Editing a nanobody against a bacterial SDR family oxidoreductase

Target, a bacterial SDR family NAD(P)-dependent oxidoreductase or part of one: MDLGLKNKIAVITGGSIGIGYAVAQAFAREGVHLALCARGEERVREVAQTISREYGVKAVGVRADVSKAEDINNFVKEIEKEFGEIDILVNNAGTGSAEKIGSLSNSVGEEKRKQI

Starting nanobody (VHH): QVQLVESGGGVVQAGGSLRLSCAASGSSFSIFSMAWYRQAPGNVRRLVAAINTNSGFTNYEDSVRGRFTISRDNAENTVSLQMNSLKPEDTAIYYCNVRHVDGGSLPDEDSWGQGTQVTVSS

The site centres on two helical stretches of the target, A28 to E30 and S52 to Y55, flanked by loop residues G31, G56 and V57 and strand residues H33 and K58. Numbering runs sequentially along each chain, without an antibody scheme. All structures and effects on binding are computed predictions, not measurements.

1. The starting binder takes S33W in CDR1 and S55N in CDR2. S33 hydrogen-bonds to the target's E54 backbone and rests against Y55, while S55 contacts target G31. Against the start, the pair likely loses heavily on binding. No reliable pose emerges; either larger side chain could crowd the interface.

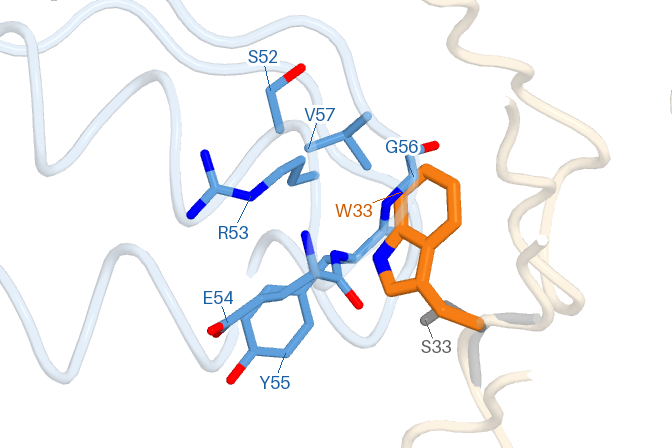
S33W overlaid on the earlier pose near target E54 and Y55, with the old side chain gray, the new one orange and target residues blue. These views use one predicted model apiece and draw its polar contacts as dashes; some don't hold up in repeat predictions, and the text doesn't count them.

2. The edits are N52D in CDR2 and L106A in CDR3. N52 hydrogen-bonds to the target backbone at A28 and Y55, and L106 grazes target R29. Predicted affinity falls sharply, and the binder's placement becomes uncertain. Aspartate cannot donate hydrogen bonds to backbone carbonyls as asparagine can, a plausible cause, though L106A may contribute.

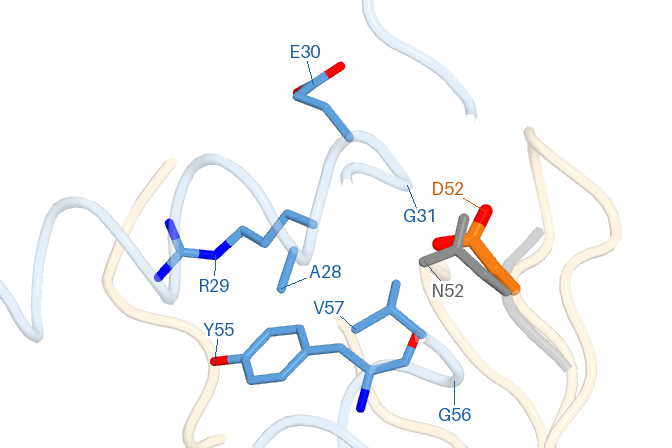
N52D overlaid on the earlier pose, with target A28, Y55 and G56.

3. D108W replaces a CDR3 aspartate that forms a salt bridge with target R29 and a hydrogen bond with target Y55. With this edit, engagement will likely be severely impaired. There is no dependable pose, presumably because a bulky, neutral indole cannot replace the carboxylate linking those side chains.

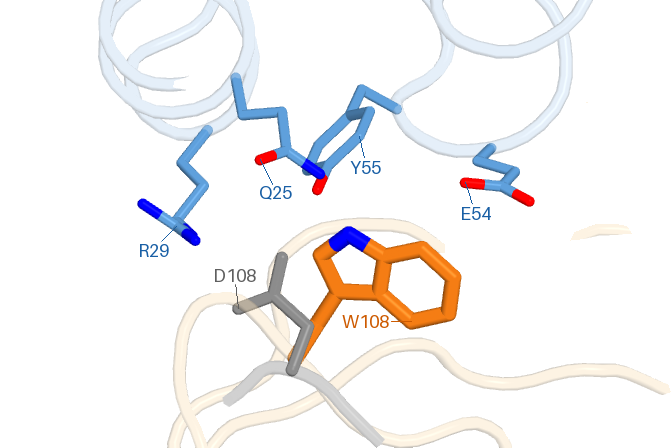
D108W overlaid on the earlier pose, with target R29 and Y55.

4. S55L changes the serine lying against target G31. In this variant, the modelled interaction is greatly weakened. The binder finds no convincing placement, suggesting that a larger, hydrophobic side chain fits poorly so near the target's loop backbone.

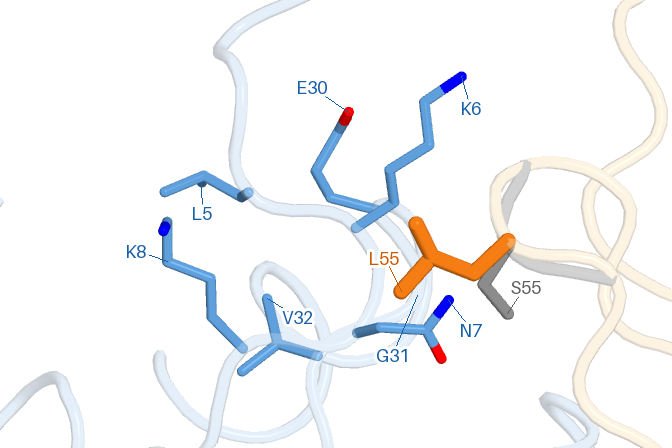
S55L overlaid on the earlier pose, with target K6, N7 and G31.

5. S55N and D108S alter the binder's contact with target G31 and its links to target R29 and Y55. Against the start, they likely lose by a wide margin. The pose is unresolved. Serine gives up the charge needed for the salt bridge, and asparagine may also crowd the loop.

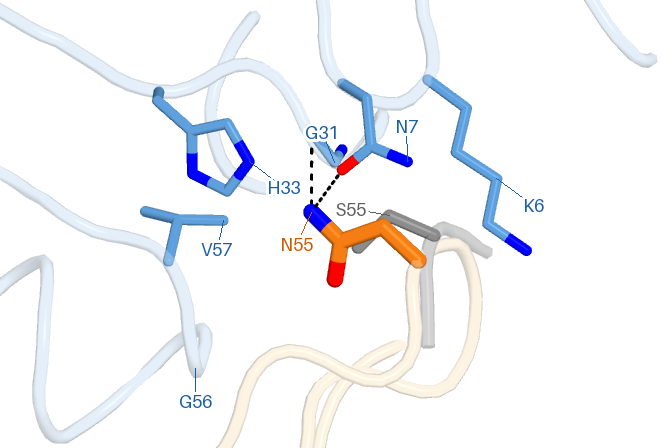
S55N with target K6, N7 and G31.

6. F32Y adds a hydroxyl to the CDR1 ring that lies against target R29 and Y55. The edit lowers predicted affinity. No trustworthy pose shows why, though the hydroxyl may be hard to accommodate in a packed spot.

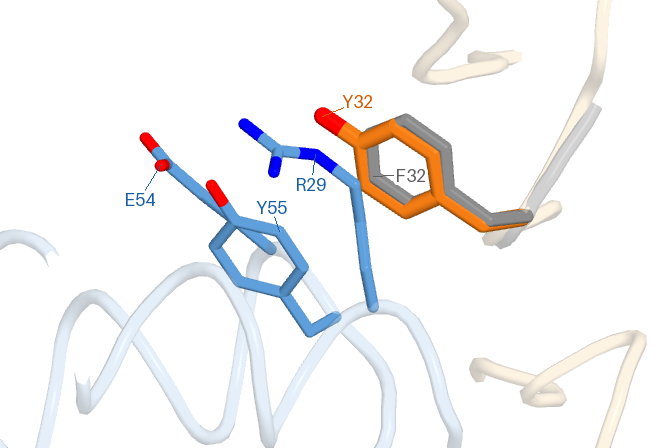
F32Y with target R29, E54 and Y55.

7. S33A removes the hydroxyl from the serine that bonds to the target's E54 backbone and touches Y55. Engagement will likely be greatly enhanced, and this becomes the best design so far. A33 loses the hydrogen bond but stays against Y55, which binder R99 now also packs against, while binder D110 sits near the like-charged target E54. A methyl group probably allows snugger packing around the tyrosine without burying a polar group.

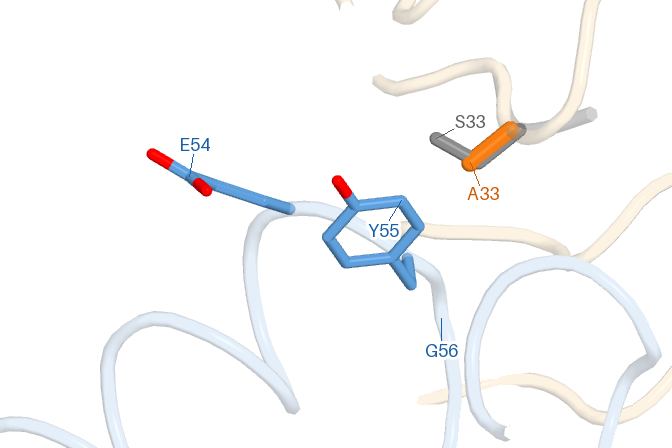
S33A with target E54, Y55 and G56.

8. With A33 carried forward, the edits are F57Y and D108E. F57 in CDR2 covers target H33, V57 and K58, and D108 links target R29 and Y55. The computed interaction is weakened. Both replacements keep their partners, and binder N52 reaches target V57, but binder R99 stops packing against Y55, which may account for the cost.

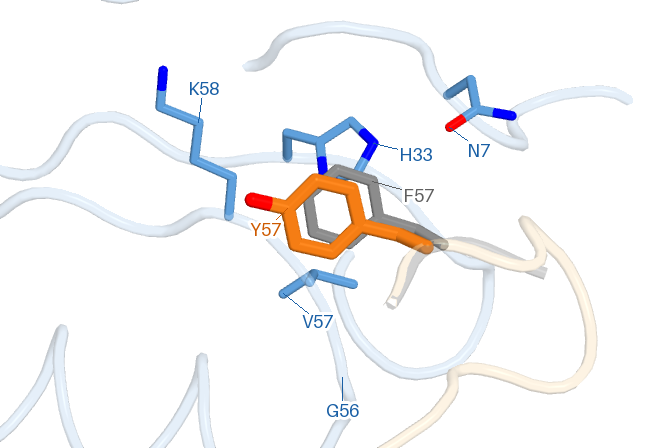
F57Y with target H33, V57 and K58.

9. D108E, at the same R29 and Y55 contact, now comes with T53V, at a CDR2 position with no lasting target contact. Against the best design so far, the pair likely loses on binding. E108 keeps its links and V53 stays unengaged. Binder N52 and S55 gain contacts, but F32 leaves target Y55, again suggesting that packing around this tyrosine matters.

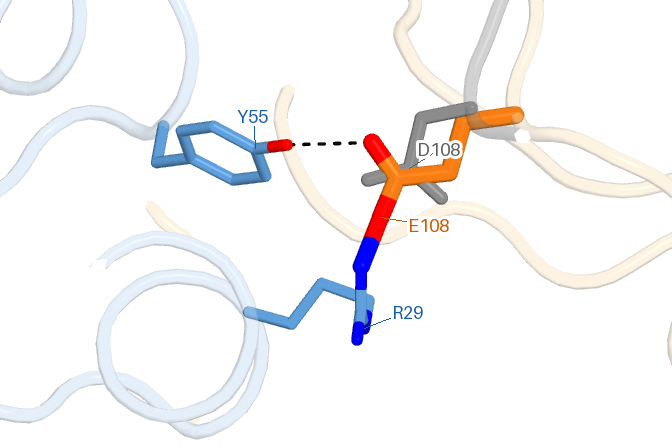
D108E with target R29 and Y55.

10. F57Y, over target H33, V57 and K58, is paired with D110E, beside target E54. Expected affinity drops. Y57 covers the same patch, and E110 still faces a like charge. Binder R99 loses its hydrogen bond and packing with target Y55, perhaps outweighing new contacts from binder N52 and S55.

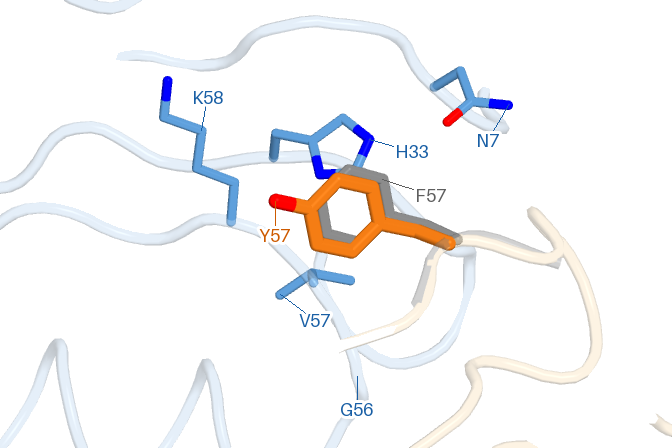
F57Y with target N7, H33, V57 and K58.

11. F32L and D108P change two residues that both touch target R29 and Y55. Engagement will likely be badly impaired. The complex has no well-defined pose. Losing the ring, losing the charge or constraining CDR3 with proline could each be responsible.

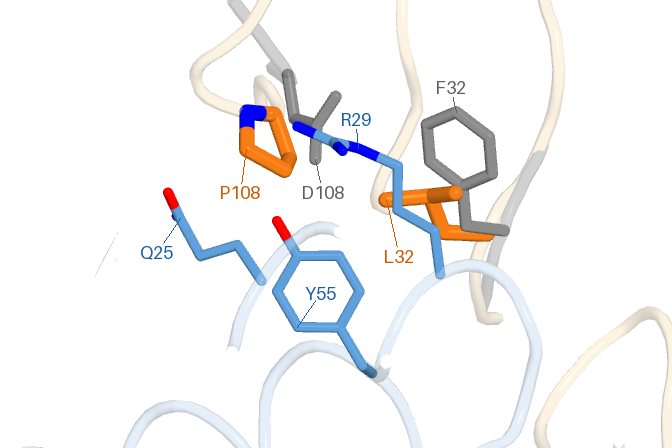
D108P and F32L overlaid on the earlier pose, with target R29 and Y55.

12. The edits are S30T and N54K. S30 in CDR1 has no stable target contact; N54 in CDR2 bonds to the target's R29 backbone and touches E30. The predicted interaction is strengthened, and both edits are kept. K54 trades the backbone bond for a salt bridge with E30, and binder S55 eases off target G31. Since T30 stays unengaged, the charge pair is the likelier cause, though it is not tested alone.

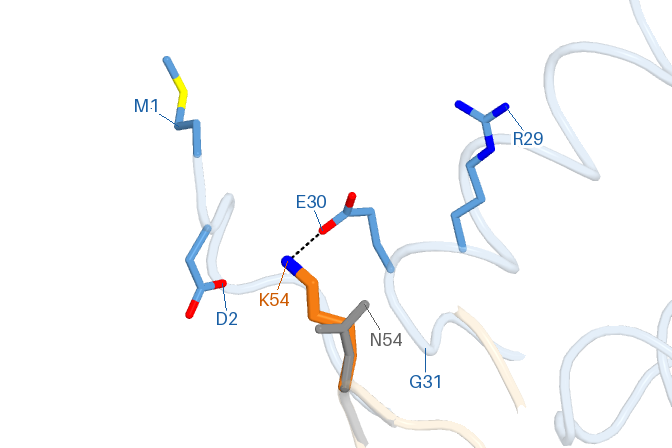
N54K with target R29, E30 and G31.

13. H100Y changes a CDR3 residue with no regular target partner, and D108E lengthens the acid bonded to target R29 and Y55. Against the best design so far, they likely tie on binding, and neither is kept. Y100 finds no partner, and E108 retains both bonds. Binder R99 loses hold of Y55 while D110 moves away from target E54, effects that may cancel.

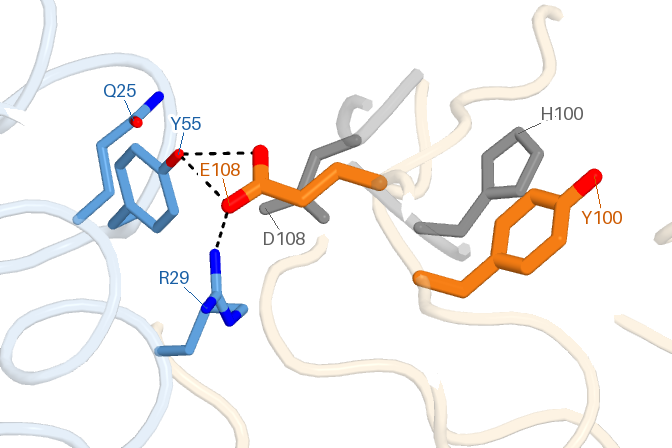
D108E and H100Y with target Q25, R29 and Y55.

14. V101T and L106W both lie in CDR3, where V101 makes no consistent contact and L106 only brushes target R29. They raise predicted affinity and are carried forward. W106 spreads over target Q25, A26 and R29, T101 skims R29, and binder S105 gains a backbone hydrogen bond with it. The broad indole plausibly covers helix surface that leucine cannot reach, although T101 may help.

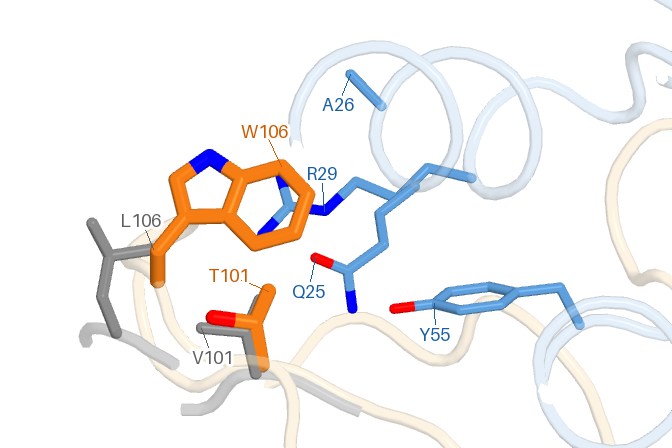
L106W and V101T with target Q25, A26 and R29.

15. K54G and S105P replace the lysine paired with target E30 and the serine bonded to target R29. Engagement will likely be strongly impaired. G54 merely grazes target K6, and P105 holds no steady contact. Losing both polar links is the probable reason, possibly alongside altered loop shapes.

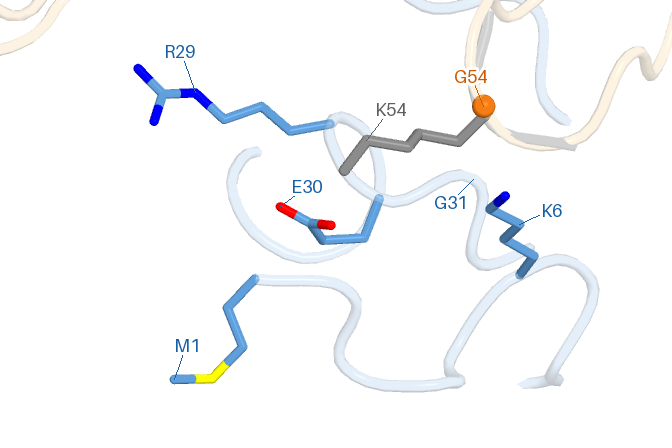
K54G with target K6, R29 and E30.

16. F32P replaces the ring against target R29 and Y55, and S55Y enlarges a serine lightly touching target K6, N7 and G31. The modelled interaction is much weakened, with no credible pose. Proline may distort CDR1, and tyrosine, like leucine earlier, may be too large for binder position 55.

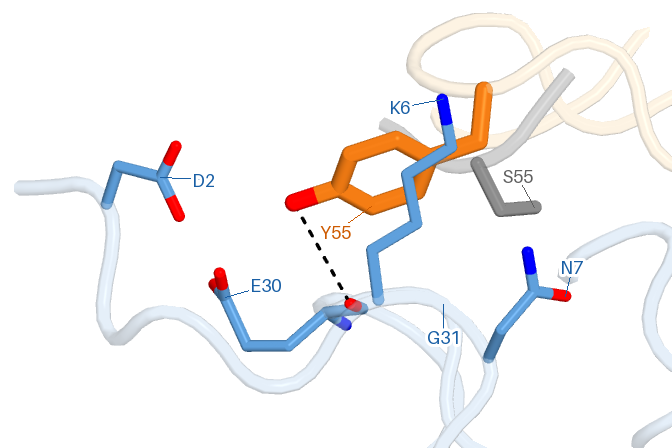
S55Y with target K6, N7 and G31.

17. F32L, at the R29 and Y55 contact, comes with I51A, at a CDR2 residue that just reaches target G56. Against the best design so far, they likely lose heavily. A51 still grazes G56, but L32 touches only R29, and binder S105 loses its hydrogen bond. New contacts from binder S55 and T101 apparently cannot make up for that bond and the aromatic packing on Y55.

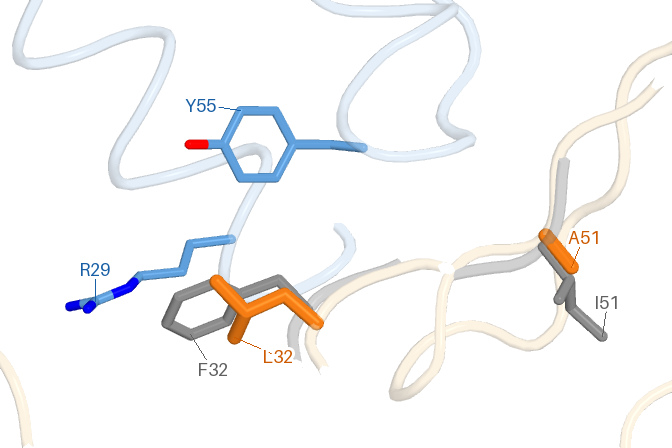
F32L and I51A with target R29 and Y55.

18. F32G and F57I replace the rings on the target's R29 and Y55 patch and its H33, V57 and K58 patch. Computed affinity falls steeply. The binder adopts a different pose in which neither new residue holds the target, suggesting that the rings together help set its orientation.

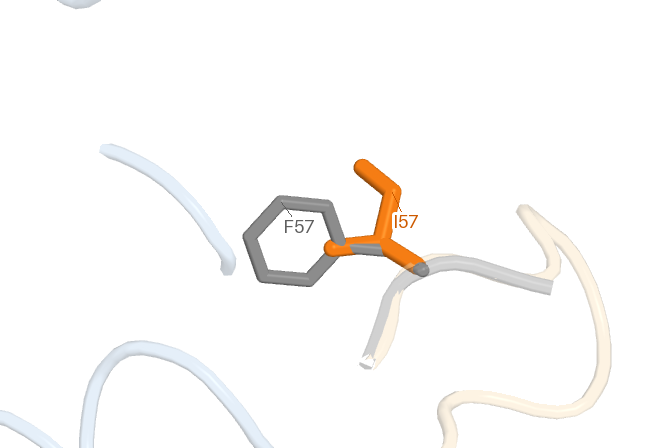
F57I with the old binder overlaid on the new pose and no target residue near enough to draw.

19. A33M enlarges the alanine against target Y55, and D110Y replaces the acid near target E54. Engagement will likely be greatly impaired. Yet M33 touches both E54 and Y55, Y110 hydrogen-bonds to E54, and binder S55 and G104 gain contacts. These contacts do not explain the loss, though strain from the added bulk is possible.

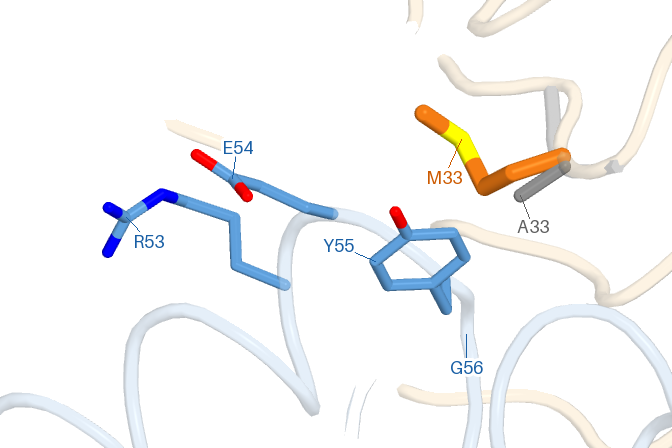
A33M with target E54 and Y55.

The best design overall is design 14, which carries S30T, S33A, N54K, V101T and L106W. It is predicted to bind far better than the start, with a confidently modelled interface.

Final sequence: QVQLVESGGGVVQAGGSLRLSCAASGSSFTIFAMAWYRQAPGNVRRLVAAINTKSGFTNYEDSVRGRFTISRDNAENTVSLQMNSLKPEDTAIYYCNVRHTDGGSWPDEDSWGQGTQVTVSS

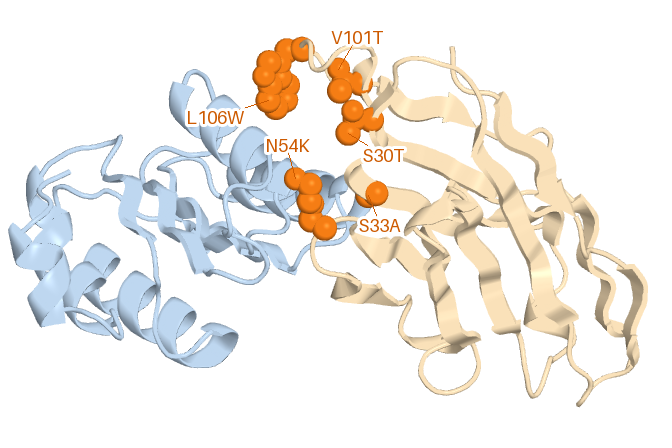
The final complex, with the target pale blue, the binder pale orange and side chains that differ from the start as orange spheres.

The predictions favor a binder that closely surrounds target R29 and Y55, with phenylalanine at 32, alanine at 33 and an acid at 108, where no glutamate design improves on aspartate. Binder R99 joins in by holding target E54 and Y55. S33A is the only gain traced to a single edit. A lysine at 54 facing target E30 and a tryptophan at 106 over target Q25, A26 and R29 are also favored, each alongside a companion edit. Binder N52 and N59 supply hydrogen bonds to the target backbone, L47 rests on target R53, and F57 covers target H33, V57 and K58.

The predictions disfavor replacing F32, removing the charge at 108 and adding bulk at 55. On the evidence of paired edits, they also disfavor large residues at 33, an acid at 52 and substitutes for F57. Extra contacts elsewhere seem to count for less than close packing around target Y55.